# Reshaping a minibinder against an actinomycete sulfotransferase

Our starting design is a 72-residue, mostly helical minibinder, seated with its third helix and the acidic loop after it against a sulfotransferase family protein from Actinomycetes.

Target: MTDAAHGGRLIALWSAPRSRSTAFLRMMTQRGDVLVVHEPFSHVIDFGVAEVAGVEVTSEAALMARLLELAAERDVFFKDTTDFRYPDLLAGREFLARVTHTFIIREPAAAIASHAALNPRLTCAEVGIERLAEIHDHAVAAGAEPIVLDADDLVTAPAALVAAYCAAVGLDPRPDALEWAAGTLPAWERTARWHAATSETTGFVATATSYARTTDTDPVLAGFLAHHRPFYDRLHATRLRA

Starting design: MEDEYKKYPYDLDALREYFSELFFKGKASKEELIKILKAIAKYDDDDSMVFKDPDTGKEYTAEEILKMVEKL

Predicted starting complex, target first:
Amino acid sequence: MTDAAHGGRLIALWSAPRSRSTAFLRMMTQRGDVLVVHEPFSHVIDFGVAEVAGVEVTSEAALMARLLELAAERDVFFKDTTDFRYPDLLAGREFLARVTHTFIIREPAAAIASHAALNPRLTCAEVGIERLAEIHDHAVAAGAEPIVLDADDLVTAPAALVAAYCAAVGLDPRPDALEWAAGTLPAWERTARWHAATSETTGFVATATSYARTTDTDPVLAGFLAHHRPFYDRLHATRLRA
Amino acid sequence: MEDEYKKYPYDLDALREYFSELFFKGKASKEELIKILKAIAKYDDDDSMVFKDPDTGKEYTAEEILKMVEKL
Repeated sequence: MTDAAHGGRLIALWSAPRSRSTAFLRMMTQRGDVLVVHEPFSHVIDFGVAEVAGVEVTSEAALMARLLELAAERDVFFKDTTDFRYPDLLAGREFLARVTHTFIIREPAAAIASHAALNPRLTCAEVGIERLAEIHDHAVAAGAEPIVLDADDLVTAPAALVAAYCAAVGLDPRPDALEWAAGTLPAWERTARWHAATSETTGFVATATSYARTTDTDPVLAGFLAHHRPFYDRLHATRLRA
Repeated sequence: MEDEYKKYPYDLDALREYFSELFFKGKASKEELIKILKAIAKYDDDDSMVFKDPDTGKEYTAEEILKMVEKL
């Protein structure tokens, strides 16, 4: 048996806030075969520091170098949100070309309402879908072939879509990462009780929440929807199908 | 201010618990509370999340919490 190549994959999951990326991250953590890094770009921008596998980095450049260093030895997965803009990432053509870029998207009216419920000063830019498309387009310009997941499709058919994702990014399928008993993992168990008893066989559960402030009831949010919908539609048209 | 960051565990439940402790016990400014809510918005996918008053056990929706914070 011969090792195929030295080094591993560096996989990014980019999302606007409120797009089910945390559930995806938890599934990737349960796999046990990739190093999972939580929000390192947004931590650098927002807090001035991110901890990446025991090492603190304080700039996008140091972060990109650290992620590449880790990926030389193992498969690495990181998730980040686009309520911030990452100027050094966008300028980093070599890094953009090296990363397997994946994107998770959600219907923008639902995402905006959910976001506005937690952010009283939500700006159009912080909705994040335009910035998500910006990263996508820079990755394409650098020669990458991005993968787009629709979060609503993921809830409907999680096993088939996750299998297609793993194939597309070059990971072995691990269908047991999608299934658990009621109250399975401590982190999922704590989250489950806030989700009104999510005891199903997967972690991708549809929930219905009614908000008083929505894109139908609030003209500011309607304006955000009108701005972001073309970016969402363009990404959605390219989505991975099971 | 670096020490403030070290007080935020990355567990989603711990962020909500940390928020609830600060808000319901009057231990943080409006601006600090809004910053924590924005962090919860990016880390917690749960559209049905609730915030619990640690003293009374009463639960509040995200929209109810936001209205209360806005009034500070």

The binder's Leu37, Ala41, Met49, Phe51 and Ala62 gather around target Leu118, while its Asp47 pairs with target Arg18 and Arg106. Every structure and binding effect here is computed, and none is measured. Each variant is built on, and compared with, the best design so far, which we call the template. Replaced residues are always the binder's.

## Tyr5Leu/Ala41Leu/Thr56Gly

Tyr5 rests on target Phe47, Ala41 touches target Leu118 and hydrogen-bonds to Arg18 through its backbone, and Thr56 has no lasting partner. The variant ranks far lower, and its placement becomes uncertain. Leucine may overfill the space at position 41, though the other replacements could contribute.

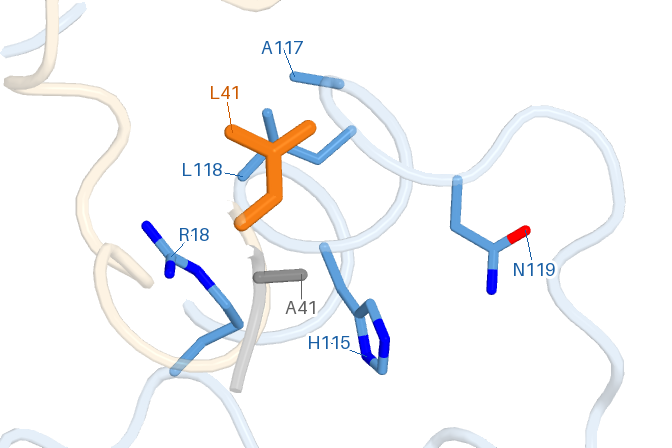
Ala41Leu is overlaid on the template's pose near target Arg18 and Leu118, with the old side chain gray, the new one orange and target residues blue. Each close-up shows one of several predicted models, with close polar atoms joined by dashes; the text follows the consensus of the predictions, so the two can differ.

## Leu12Ser/Glu63Asp

Leu12 grazes target Thr22 and Arg26. Glu63 lies against target Ala117, Tyr211 and Ala212, hydrogen-bonding to the backbone of Ala212 and Arg213. This pair ranks higher and becomes the template. Ser12 stays peripheral, while Asp63 holds on to Tyr211 and Ala212. The shorter acid may fit more neatly, but its own contacts shrink, so the gain has no clear explanation.

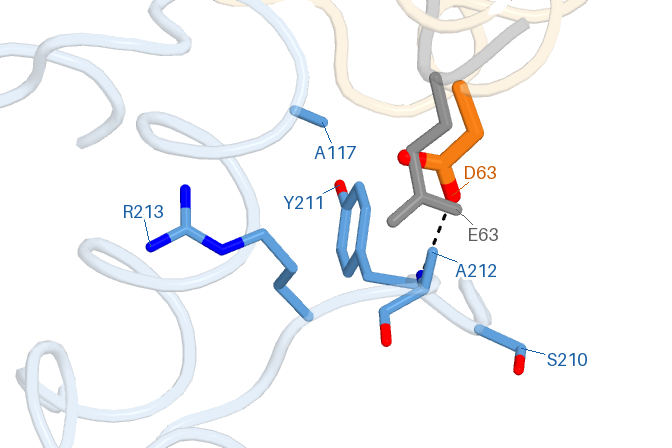
Glu63Asp is shown beside target Ala117, Tyr211, Ala212 and Arg213.

## Glu31Tyr/Ile34Lys

Glu31 forms a salt bridge with target Arg121, and Ile34 leans on that arginine and Pro120. In silico, the variant underperforms by a wide margin. The bridge disappears and Lys34 brings a positive charge close to Arg121, probably turning attraction into repulsion.

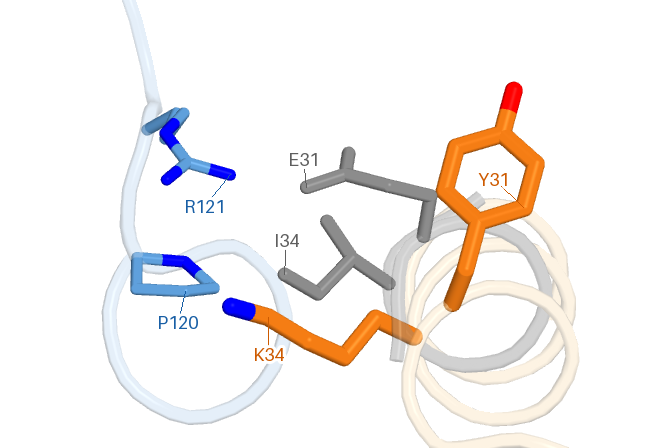
Glu31Tyr and Ile34Lys appear with target Pro120 and Arg121.

## Pro9Val/Asp13Glu

Pro9 has no stable target contact, and Asp13 only brushes target Trp188 and Trp194. The result outperforms the template in silico, so both replacements carry forward. Val9 and the binder's Lys6 now meet target Phe47, while Glu13 just reaches target Thr191. Better cover of that aromatic ring is a plausible reason.

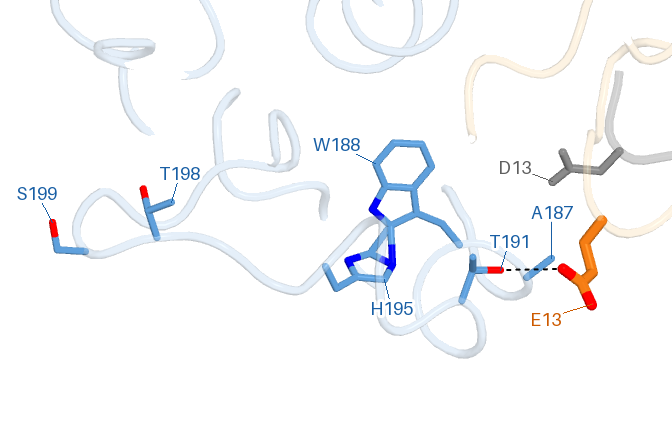
Asp13Glu is drawn near target Trp188, Thr191 and His195.

## Asp46Glu/Ala62Ile

The binder's Asp46 skims target Arg18 and Arg193, and Ala62 sits on target Leu118. Together, these replacements rank much lower. Yet Glu46 gains a salt bridge to target Arg26, and Ile62 adds target Ala117. Since neighboring Asp63 loses its packing against target Ala212, crowding may outweigh those additions.

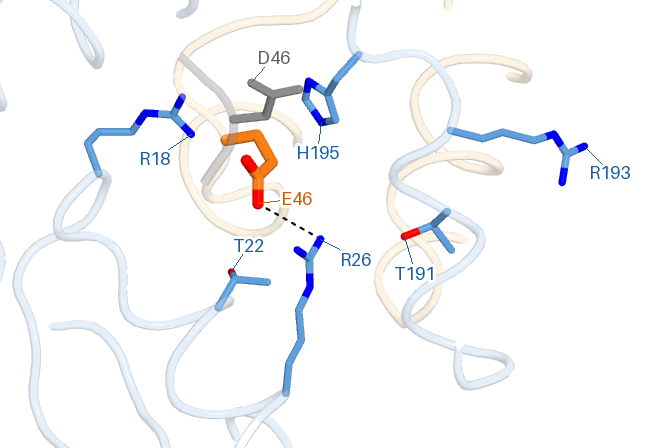
Asp46Glu is shown among target Arg18, Arg26 and Arg193.

## Asp11Phe/Glu31Met/Leu37Ile

Asp11 lightly touches target Ala187, Glu31 pairs with target Arg121, and Leu37 contacts target Leu118. The ranking drops steeply. Phe11 finds target Trp188 and Ile37 keeps Leu118, but Met31 cannot form the salt bridge. Losing that charge pair again is a likely cost, although it is not tested alone.

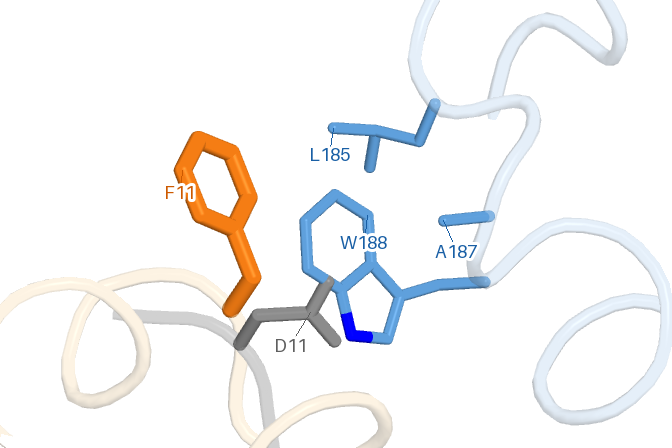
Asp11Phe appears beside target Leu185, Ala187 and Trp188.

## Glu13Arg/Leu37Ala/Asp63Arg

Glu13 grazes target Thr191, Leu37 covers target Leu118, and Asp63 engages target Tyr211 and Ala212. This combination ranks far below the template, with no reliable docking arrangement. Alanine removes hydrophobic bulk, and the arginines reverse charges facing an arginine-rich surface; either could be responsible.

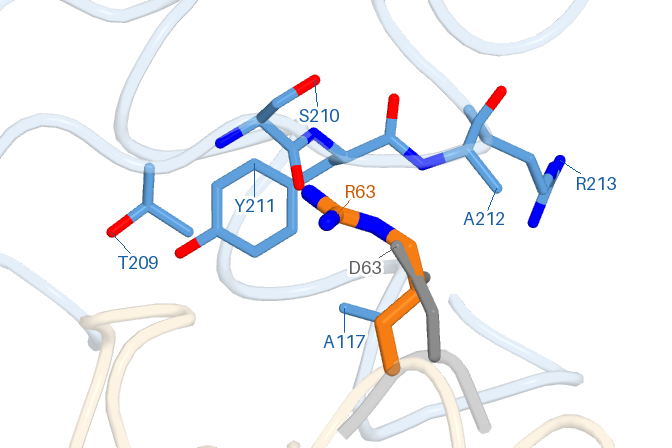
Asp63Arg is overlaid on the template's pose near target Tyr211, Ala212 and Arg213.

## Asp3Ala/Ser12Gln/Lys42Leu

Asp3 has no regular partner, and Ser12 brushes target Arg26. Lys42 forms salt bridges to target Glu39 and Asp83 and hydrogen bonds to Ser42 and Thr81. The variant underperforms in silico. Leu42 lies against target Pro17 and Asp83 but cannot supply those polar bonds. With positions 3 and 12 still marginal, the missing amine is the likeliest cause.

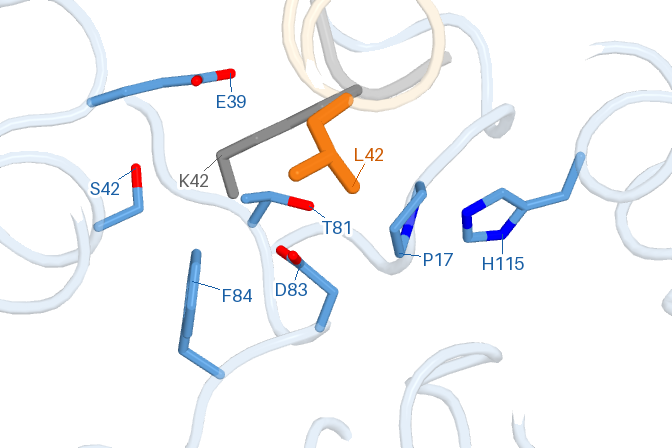
Lys42Leu is shown with target Pro17, Glu39, Ser42, Thr81 and Asp83.

## Glu13Tyr/Asp46Glu/Asp63Gly

Glu13 skims target Thr191, the binder's Asp46 skims target Arg18 and Arg193, and Asp63 holds target Tyr211 and Ala212. These replacements rank lower. Tyr13 settles against target Thr191 and His195, and Glu46 makes a backbone hydrogen bond with Arg18, but Gly63 lets go of the target. That lost anchor may outweigh the gains.

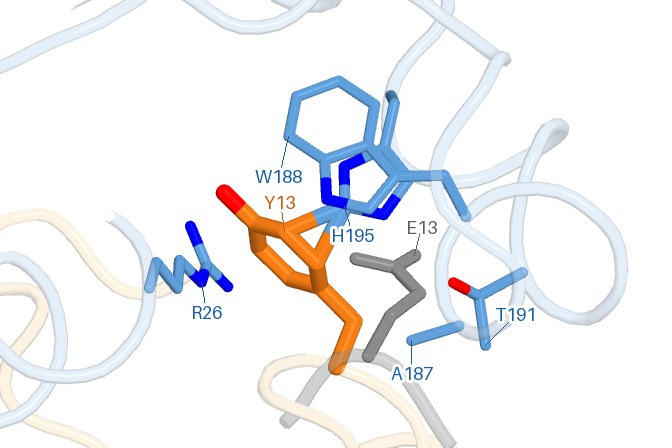
Glu13Tyr is drawn near target Trp188, Thr191 and His195.

## Phe23Leu/Asp44Ser/Met49Glu

Phe23 makes no consistent target contact, Asp44 has a backbone hydrogen bond with target Arg18, and Met49 touches target Leu118. The variant ranks higher and is our new template. Glu49 keeps Leu118 while adding a salt bridge to Arg18, Ser44 bonds through its backbone to target Thr22, and Leu23 stays out of contact. Glutamate plausibly suits this boundary, offering methylenes to the leucine and charge to the arginine, though the credit remains shared.

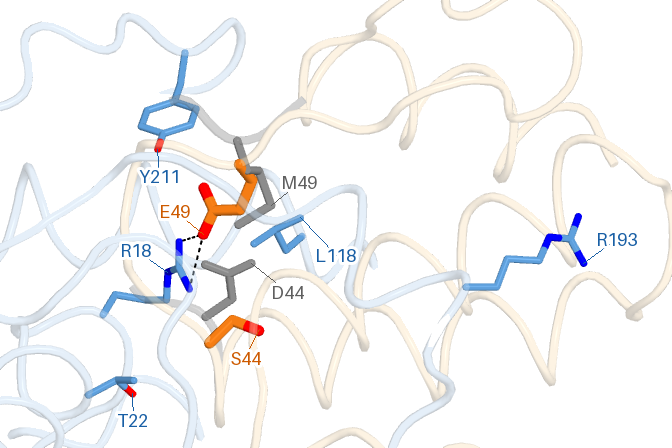
Met49Glu and Asp44Ser appear with target Arg18, Thr22 and Leu118.

## Asp11Ala/Tyr18His

In this template, Asp11 nestles against target Trp188 and Arg190, while Tyr18 has no lasting partner. The pair underperforms in silico. Neither new residue engages the target, suggesting that alanine gives up a useful contact, although His18 could affect the binder's fold.

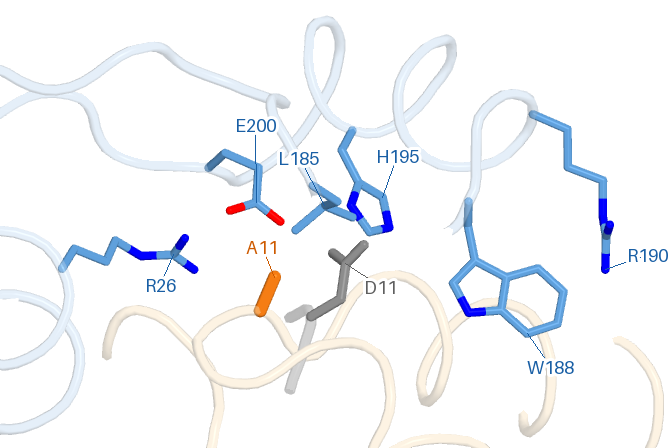
Asp11Ala is shown near target Trp188 and Arg190.

## Asp63Trp/Glu70Tyr

Asp63 touches target Tyr211 and hydrogen-bonds to the Ala212 backbone, and Glu70 rests on target Pro120. Here the variant ranks far lower. The binder shifts position: Tyr70 retains Pro120, but Trp63 loses Tyr211 and the hydrogen bond. The rings may be too bulky for the original seating.

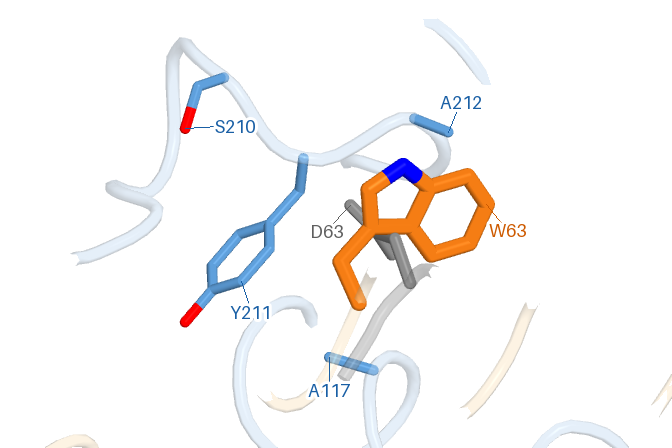
Asp63Trp is drawn beside target Tyr211 and Ala212.

## Glu21Ser/Ala41Gln/Asp46Tyr

Glu21 has no stable partner, and Ala41 sits by target Arg18 and Leu118. The binder's Asp46 now pairs with Arg18 and hydrogen-bonds to the backbone of target Arg20. The variant badly underperforms in silico and cannot be placed with confidence. Enlarging position 41 may again cause crowding, and tyrosine also removes a well-placed charge.

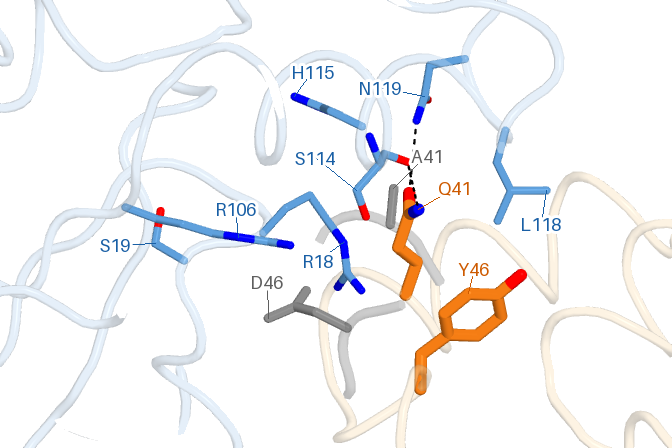
Ala41Gln and Asp46Tyr appear with target Arg18, His115 and Leu118.

## Asp11Glu/Glu17Gln/Ala62Arg

Asp11 contacts target Trp188 and Arg190, Glu17 touches target Trp194, and Ala62 meets target Leu118. This set ranks lower. Glu11 and Gln17 both disengage, while Arg62 spreads over target Ala117, Leu118 and Tyr211 but approaches Arg18. Repulsion and the lost contacts probably cancel the extra packing.

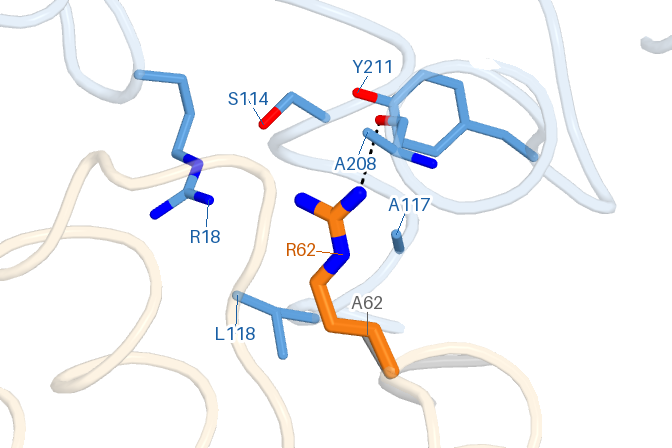
Ala62Arg is shown among target Arg18, Ala117, Leu118 and Tyr211.

## Tyr10Asp/Tyr18Phe

Tyr10 lies against target His38 and His43, and Tyr18 is without a regular contact. The ranking is essentially unchanged, so the template stays. Asp10 keeps His38 and hydrogen-bonds to His43, apparently compensating for the missing ring, while Phe18 remains unengaged.

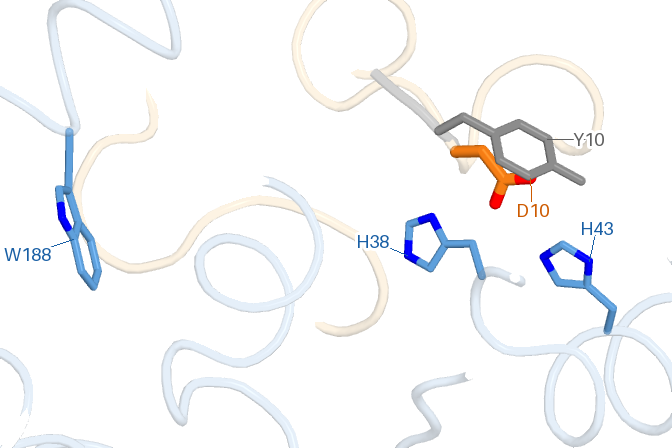
Tyr10Asp is drawn with target His38 and His43.

## Lys38Glu/Phe51Leu

Lys38 rests on target Asn119, and Phe51 on target Leu118. The variant ranks much lower. Glu38 gains a salt bridge to target Arg121, but Leu51 falls short of Leu118, and the binder's Lys42 loses its hydrogen bonds to target Ser42 and Thr81. The new bridge seemingly cannot offset those losses.

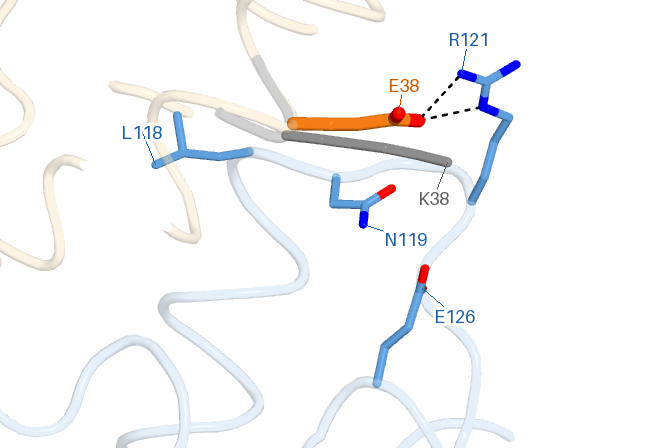
Lys38Glu appears near target Asn119, Arg121 and Glu126.

## What this target wants from a binder

The best design carries Pro9Val/Leu12Ser/Asp13Glu/Phe23Leu/Asp44Ser/Met49Glu/Glu63Asp. It ranks far higher than the start, with a confidently predicted interface.

Final design: MEDEYKKYVYDSEALREYFSELLFKGKASKEELIKILKAIAKYSDDDSEVFKDPDTGKEYTADEILKMVEKL

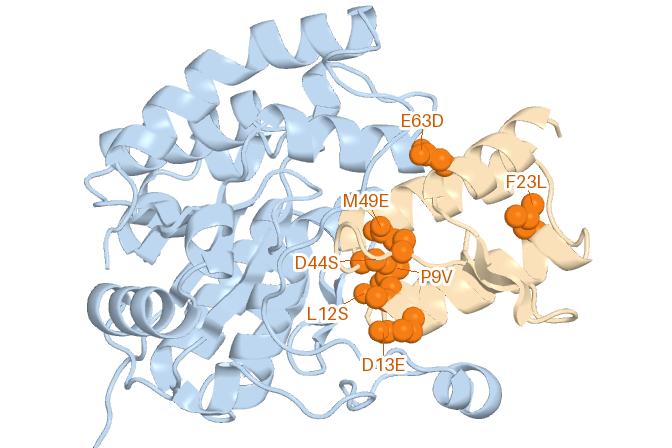
The whole final complex shows the target in pale blue, the binder in pale orange and the side chains that differ from the start as orange spheres.

Because replacements come in groups, the lessons for single positions are inferences. The predictions favor a snug hydrophobic collar around target Leu118, with Leu37 and Phe51 supplying bulk and Ala41 and Ala62 staying small. Nearby, the binder's Ile34 and Leu66 cover target Pro120, while its Tyr5 and Val9 cover target Phe47.

They also favor matched charges. The binder's Asp46 and Glu49 face target Arg18, Asp47 faces Arg20 and Arg106, Glu13 and Asp45 face Arg26, and Glu31 faces Arg121. Binder Lys42 answers the target's acidic Glu39 and Asp83. Short acids suit binder position 63, against the target's Ala212 backbone, and position 11, beside its Trp188 and Arg190.

The predictions argue against enlarging the collar's alanines, trimming its large residues, or placing positive charges beside the target's arginines. An added contact is no guarantee of stronger predicted binding when it comes at the expense of an existing anchor.